The target is the SH3 domain of the tight junction protein ZO-3 from the dog, Canis lupus familiaris. The site runs along its first strand and the following loop, and takes in neighbouring strands, loops and a helix near the C-terminus. The binder is an antibody Fv, with its heavy chain (HC) and light chain (LC) each numbered sequentially. Every structure and outcome here is computed, and none is measured.

Target sequence: GDSFYIRTHFELEASPPSGLGFTRGDVFHVLDTLCPGPGPSGARGTHWLAVRMGRDLREQERGIIPNQSRAEQLA

Starting Fv: VH: QITLKESGPTLVKPTQTLTLTCTFSGFSLSTIGMGISWIRQPPGKALEWLASIDYDDDKYNNPSLKSRLTVTKDTSKNQVVLTMTNMDPVDTATYYCARKNGGVYMFEGLDIWGQGTLVTVSS VL: DIQMTQSPSSLSTSVGDRVTITCRASQDIILDLAWYQQKPGKAPKLLIYAASSLQSGVASRFSGSGSGTDFTFTISSLQPEDVATYFCQQDDGKSSTFGQGTKLEIK

Predicted complex (target, then binder):
């Protein structure tokens, strides 16, 4: 499948209701790279559906994070 | 053109404090994911990471040396400064600064390095 | 603290041969690995980042692979100018560790 893990190298504030925040070094399990984006249009191609992973490798909260292209644009 | 250059003393005595300055140009340290790392290399030996300072002013030190190292930046001067206390002859090495491109979701390497400066610690 | 174990420590081989160097991380580092080439008297040069991405301007005979804990660096056909010491590096967005290096020579 398309699922994979990433580690964040920057920080981002949460964007409720579904946008996950993170600090540098957080690990996410990406579940869906074709997830609809936030907002009323739900445009695809900007965000990933992901689950935060704890130190014990347990899944924590689920939400969306920027995809690679969108995250690079936040710079 | 992106450049980095290390400057500071080339000879220090044991117990003294070393202060090295990395002067850079051609990029902004305010860009998300950017940082400066300090690395040293004793003659003929492996590279050793010392410390990093990132775009958001987060600082990280090698845990084996953490109490000896301070890293700061002055974005108005395009400079990053490393201070290392209580120098010892085993700290004799070439000291490098390098641009850390931490990427967003993957480490993108140290893509631009200074030429390095040899620091000798001797009585 | 993450340890990077690089092997072999030195390697002597012939022009045109395939060269393989490995790094093993003491914990899962996902893809947070880079490879460097260093020639005597010079600063290291980045060759590979994110485990397998070729840095701009680097020859295509250099490649990297792996994820998690086991990583491989390959030169598909050794050239005389590839005589150097090679280092791997992990960086988790906070701290960083280098492998001890692999000195590559030509027979």
């Amino acid at each position: 499948g398309d699922s994979f893990y990433i580690r964040t190298h920057f920080e981002l504030e949460a964007s409720p209701p579904s946008g996950l925040g993170f600090t540098r070094g957080d690990v996410f399990h990406v579940l869906d790279t074709l997830c609809p984006g936030p907002g009323p249009s739900g445009a695809r191609g900007t965000h990933w559906l992901a689950v935060r992973m704890g130190r014990d490798l347990r899944e924590q909260e689920r939400g969306i994070i920027p995809n690679q292209s969108r995250a690079e644009q936040l710079a | 053109q992106i450049t980095l250059k290390e400057s500071g003393p080339t000879l220090v005595k044991p117990t003294q404090t070393l202060t090295l300055t990395c002067t850079f140009s051609g990029f902004s340290l305010s860009t998300i994911g950017m940082g400066i790392s300090w690395i040293r290399q004793p003659p003929g030996k492996a590279l050793e990471w010392l410390a990093s300072i990132d775009y958001d002013d987060d600082k990280y030190n090698n845990p084996s040396l953490k109490s000896r190292l301070t890293v700061t930046k002055d974005t108005s001067k395009n400079q990053v400064v490393l201070t290392m206390t209580n120098m010892d002859p085993v700290d004799t090495a070439t000291y490098y600064c390098a641009r850390k491109n931490g990427g967003v979701y993957m480490f993108e390497g140290l893509d631009i390095w200074g030429q390095g400066t040899l620091v000798t610690v001797s009585s | 603290d993450i340890q990077m174990t690089q092997s072999p420590s030195s390697l002597s081989t012939s022009v045109g041969d395939r060269v393989t160097i490995t790094c093993r991380a003491s914990q899962d580092i996902i893809l947070d690995l880079a490879w460097y080439q260093q020639k005597p008297g010079k600063a290291p040069k980045l060759l590979i980042y994110a485990a397998s991405s070729l840095q701009s301007g680097v020859a295509s005979r250099f490649s990297g692979s792996g994820s998690g804990t086991d990583f491989t660096f390959t030169i598909s056909s050794l050239q005389p100018e590839d005589v150097a010491t090679y280092f791997c590096q992990q960086d988790d967005g906070k701290s960083s560790t280098f492998g001890q290096g692999t000195k590559l020579e030509i027979k």

In the starting model, CDR-H3 places HC V104 and HC Y105 between the target's first strand and the helix. HC D54, D56 and D58 form salt bridges with target R24, while LC D32 pairs with target R7. From here on, binder residues carry HC or LC, and unprefixed residues belong to the target. Each design is compared with the parent sequence, meaning the best one so far.

The first design, HC Y105H, is predicted to reduce affinity. The tyrosine lies against I6, T8, F10, W48, P66, Q68 and A71 and hydrogen-bonds to the P66 backbone. With histidine, the complex cannot be placed reliably. A smaller, more polar ring probably fills this largely hydrophobic pocket poorly, and the tyrosine stays.

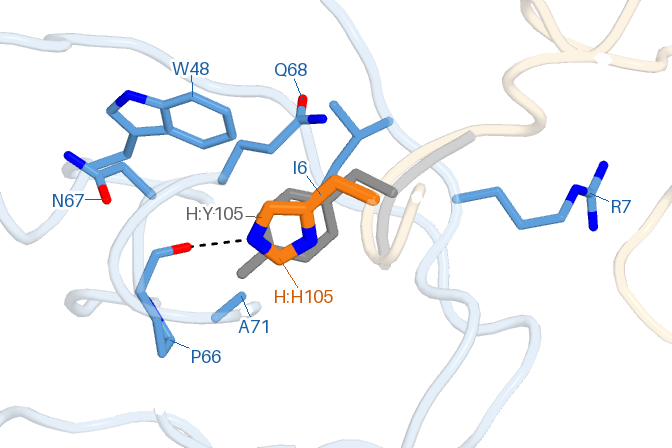
HC Y105H, with the old side chain in gray, the new one in orange, and target residues including I6, W48 and P66 in blue. Here and below, any dashes link polar atoms that lie close in one sampled model; the text counts only contacts that most of the models share.

Pairing HC M106A with LC G93Q yields a binder expected to grip more firmly than the parent sequence. HC 106 only grazes R7 and H9, whether it is methionine or alanine. LC G93 offers a backbone hydrogen bond to R24, whereas the glutamine rests against H9 and hydrogen-bonds to both H9 and the T8 backbone. Meanwhile, HC Y60 and LC K94 lose touch with R24. The amide's new bonds are a plausible source of the gain, but neither substitution is tested alone. Both are carried forward.

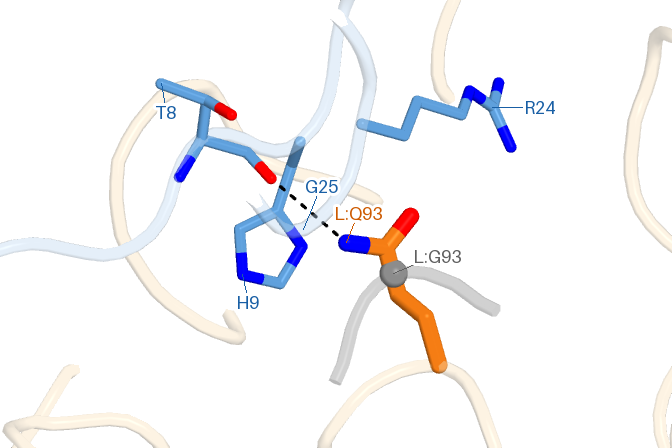
LC G93Q beside target T8, H9, R24 and G25.

The binder is next modified through HC G102T and HC Y105Q, and its predicted affinity falls sharply. In the parent sequence, the HC G102 backbone hydrogen-bonds to H9, and HC Y105 fills its pocket while pairing with the R7 backbone. The variant has no trustworthy binding geometry. Losing the ring or restricting the loop at the glycine could each be responsible.

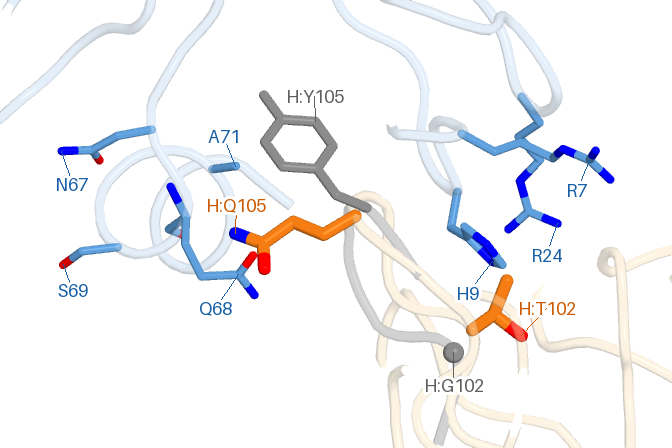
HC Y105Q and HC G102T laid onto the earlier pose, near target R7, H9, R24 and Q68.

In the modelled complex, HC V104N is an affinity-reducing substitution. Asparagine keeps the valine's main-chain hydrogen bond with H9 and its packing against F10, A71 and E72, and adds a hydrogen bond to Q68. That bond presumably fails to repay the cost of stripping water from an amide next to F10 and A71.

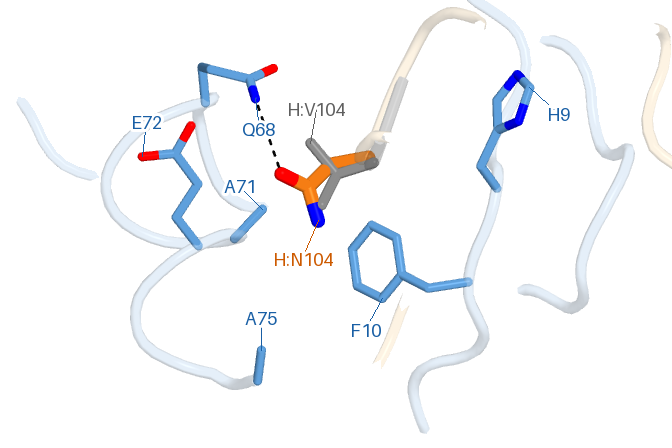
HC V104N among target H9, F10, Q68, A71 and E72.

HC Y105V gives a binder computed to hold the target far less firmly. The tyrosine's contacts, from I6 across to W48 and P66, give way to a model too uncertain to interpret. Hydrophobicity alone seems insufficient, since valine is short and has neither ring nor hydroxyl.

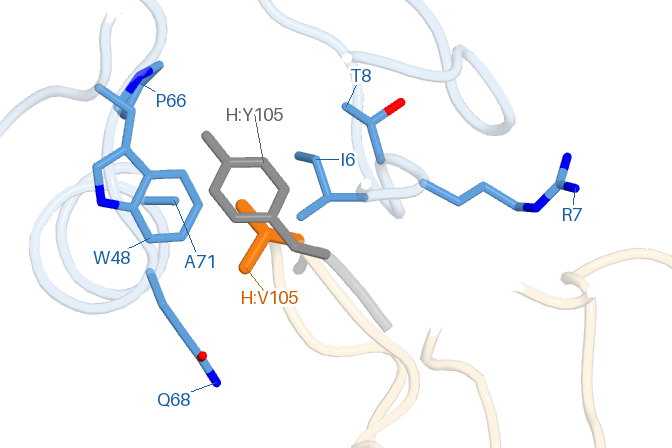
HC Y105V with target I6, T8, W48 and P66.

With HC Y105P, predicted affinity drops steeply, and no dependable pose emerges. Proline removes the aromatic side chain from the pocket. It also lacks an amide hydrogen and constrains the main chain, which may matter where the parent sequence pairs with the R7 backbone.

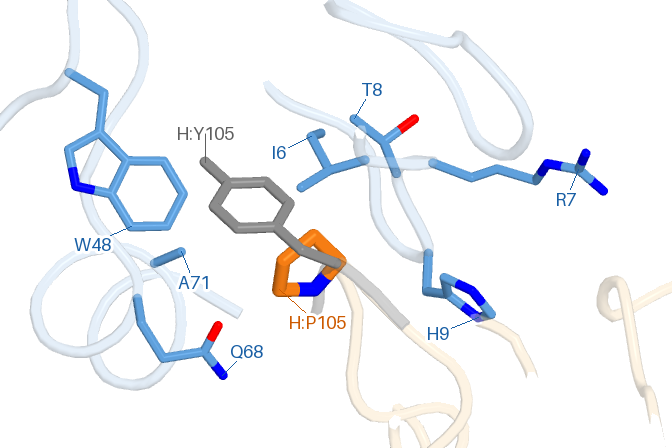
HC Y105P laid onto the earlier pose, near target R7, T8, H9 and W48.

The HC Y105R variant is predicted to be strongly affinity-reducing. Its placement is uncertain, so there are no new contacts to set against those of the tyrosine. Arginine has reach, but burying a charge beside I6, F10 and W48 is likely to be costly.

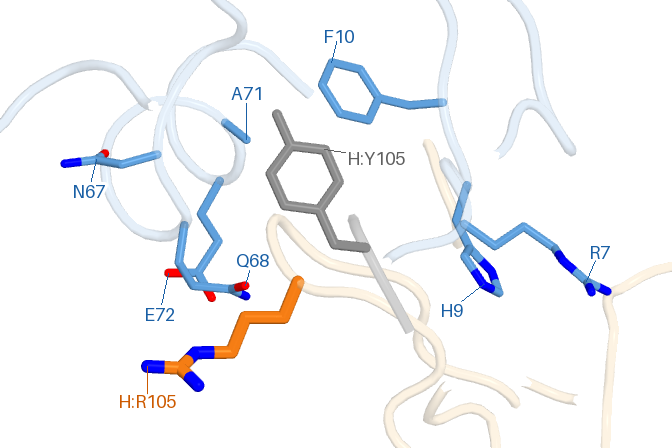
HC Y105R laid onto the earlier pose, near target R7, F10, Q68 and E72.

LC I30F yields a binder modelled to grip more firmly. The isoleucine touches Y5, I6, R7 and V27. With phenylalanine the pose shifts, and the ring lies against V27, G54 and R55. HC F107 now reaches Y5 and I6, HC I32 meets H9, and HC E108 no longer sits close to the similarly charged E72. The salt bridge from HC D54 to R24 and the hydrogen bond from HC G102 to H9 are lost. The benefit may therefore come from reseating the whole Fv as much as from the ring itself. This design becomes the parent sequence.

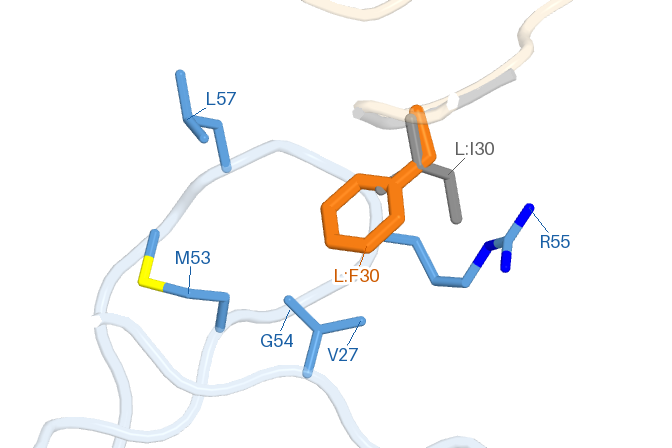
LC I30F near target V27, G54, R55 and L57, with the old binder laid onto the new pose.

When HC D56E and LC L31D are introduced together, computed affinity falls a long way. HC D56 only brushes R24, whereas the longer glutamate forms a salt bridge with it. HC D54 and HC D58 gain bridges to R24 too, and HC Y55 hydrogen-bonds to the H9 backbone. On the other side, LC L31 contacts Y5 and L57, but the aspartate keeps only Y5, while HC F107 loses Y5 and LC F30 loses G54. A carboxylate in this nonpolar patch may cost more than the salt bridges return, although the two substitutions cannot be judged separately. Neither is kept.

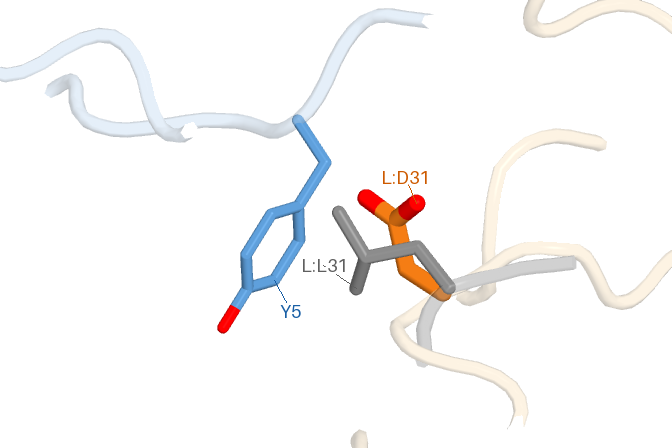
LC L31D beside target Y5, with the old binder laid onto the new pose.

HC G103L is an affinity-reducing change in the prediction. Glycine and leucine both make only glancing contact with H9, so the contacts do not explain the result. The loop may need glycine's conformational freedom here.

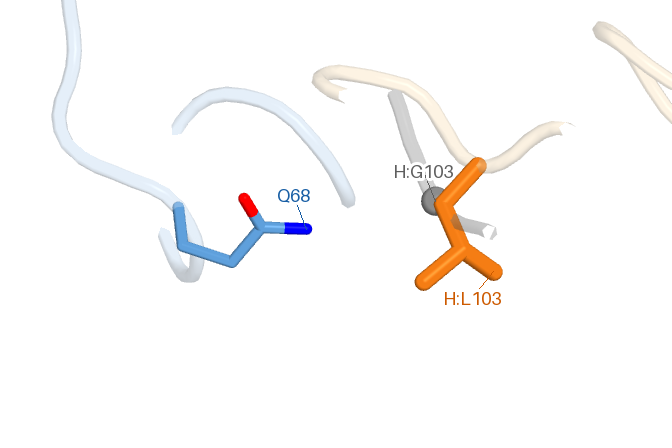
HC G103L near target Q68.

HC Y105N produces a binder expected to grip much less firmly. Asparagine still hydrogen-bonds to the P66 backbone, and its main chain bonds to Q68, but of the tyrosine's packing partners only I6 remains. This suggests that the bond to P66 is not enough, and that the ring's broad packing supplies much of the position's value.

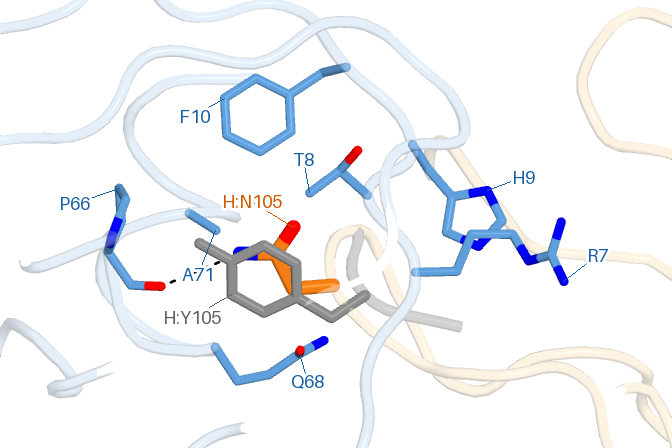
HC Y105N with target T8, F10, P66, Q68 and A71.

The binder is then altered through HC F107Y and LC F30D, and its predicted affinity holds about steady. HC Y107 keeps the phenylalanine's contacts with Y5 and I6, extends to R7 and V27, and hydrogen-bonds to R7. LC D30 touches L57 in place of V27, G54 and R55, and LC S53 picks up F4. A gain at one position may offset a loss at the other, or both may matter little. The parent sequence is unchanged.

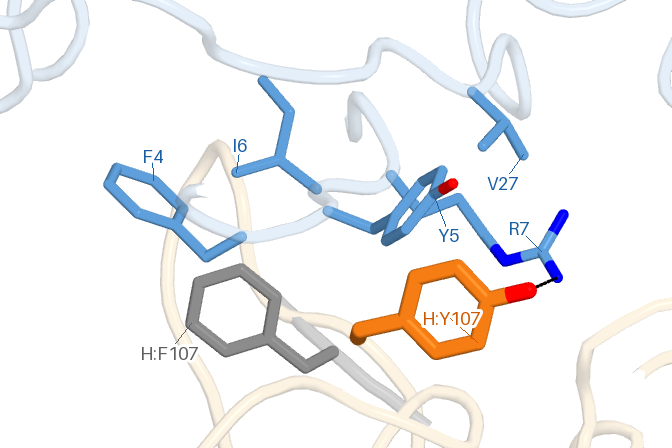
HC F107Y beside target F4, Y5, I6, R7 and V27.

The HC V104F variant is computed to lower affinity. Phenylalanine retains the main-chain bond with H9 and the contacts with F10, A71 and E72. It also reaches A75, while HC Y105 adds N67. Nothing in these contacts accounts for the loss, but taken with the asparagine result, it suggests a preference for a side chain that is both compact and nonpolar.

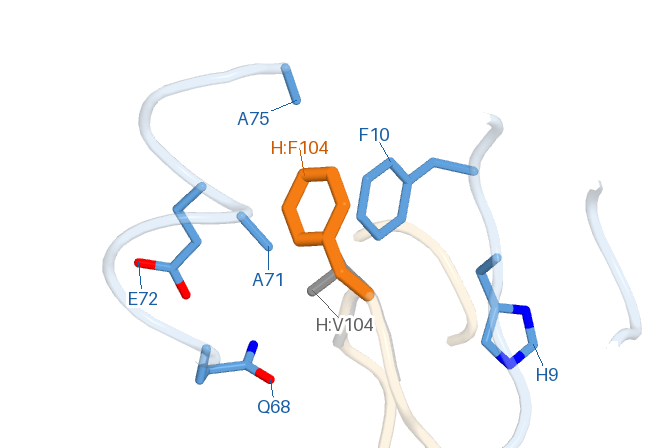
HC V104F among target F10, A71, E72 and A75.

HC Y105R, now tried in the background containing LC F30, gives a binder predicted to hold on far less firmly. The tyrosine occupies the same pocket in this parent sequence, and arginine again leaves the binding mode unresolved. The shift in pose does not appear to have made the pocket more tolerant.

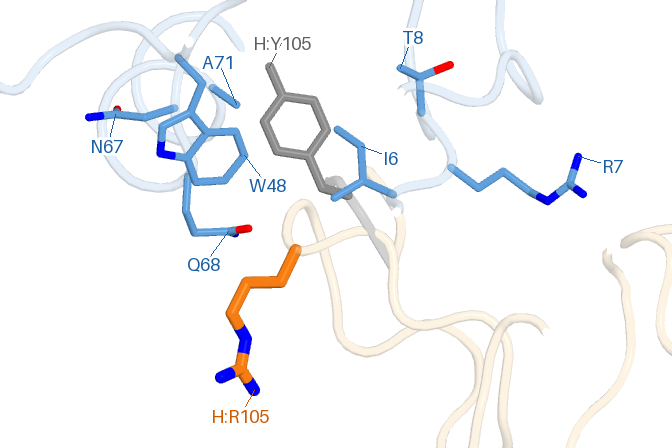
HC Y105R with target I6, T8, W48 and Q68.

With HC G109A, modelled affinity rises, and the substitution is kept. Neither glycine nor alanine makes a persistent contact with the target, so the effect looks indirect. HC Y55 gains a hydrogen bond to the H9 backbone and leans on R24, and HC E108 settles against H9. At the same time, LC F30 leaves G54 and R55, and LC L31 leaves L57. The added methyl group may steady CDR-H3 in a conformation that suits the surface around H9.

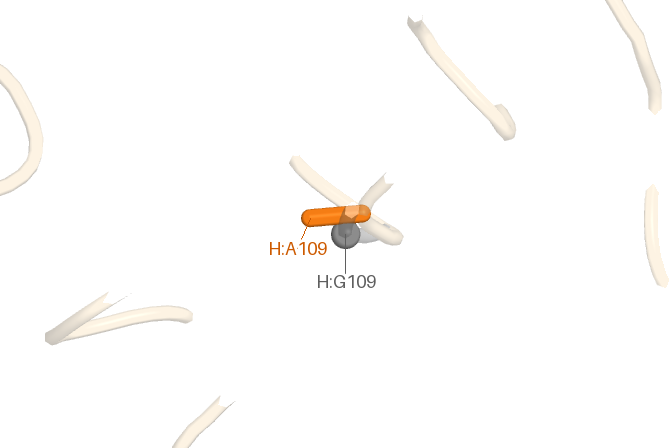
HC G109A, with the old binder laid onto the new pose and no target residue close enough to be drawn.

This last design is the best overall and is predicted to bind far better than the starting Fv, with a confidently modelled interface. It carries HC M106A, HC G109A, LC I30F and LC G93Q.

Final Fv: VH: QITLKESGPTLVKPTQTLTLTCTFSGFSLSTIGMGISWIRQPPGKALEWLASIDYDDDKYNNPSLKSRLTVTKDTSKNQVVLTMTNMDPVDTATYYCARKNGGVYAFEALDIWGQGTLVTVSS VL: DIQMTQSPSSLSTSVGDRVTITCRASQDIFLDLAWYQQKPGKAPKLLIYAASSLQSGVASRFSGSGSGTDFTFTISSLQPEDVATYFCQQDDQKSSTFGQGTKLEIK

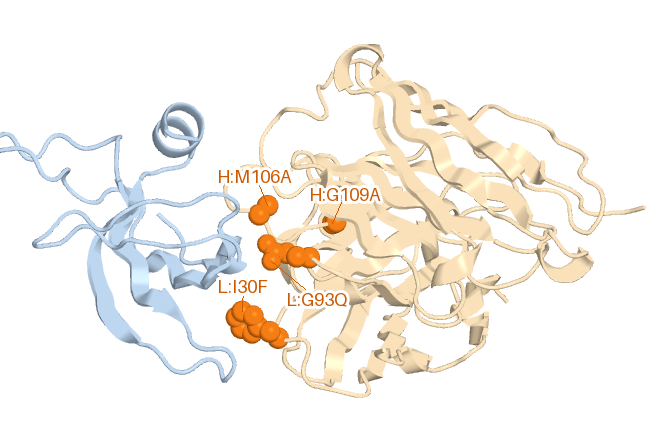
The whole final complex, with the target in pale blue, the binder in pale orange, and side chains that differ from the start as orange spheres.

Above all, the predictions favor tyrosine at HC 105, filling the pocket lined by I6, F10, W48 and P66 and bonding to the P66 backbone. Next to it they favor a compact, nonpolar valine at HC 104, whose main chain pairs with H9. The patch formed by Y5, I6, V27 and L57 suits aromatic and aliphatic side chains, supplied here by HC F107, LC F30 and LC L31, although aspartate at LC 30 is tolerated alongside tyrosine at HC 107.

Polar contacts surround this core, with LC D32 facing R7, and HC Y55 and HC D56 facing R24. Small residues appear to suit the supporting positions of CDR-H3, particularly glycine at HC 103 and alanine at HC 109. HC A106 and LC Q93 are favored as a pair, though the glutamine is not among the main contacts of the final model.

The predictions argue against smaller or charged replacements for HC Y105, an amide or a large ring at HC 104, and leucine at HC 103. They also caution against trading nonpolar packing near Y5 and L57 for extra salt bridges to R24, since added contacts do not by themselves raise predicted affinity for this target.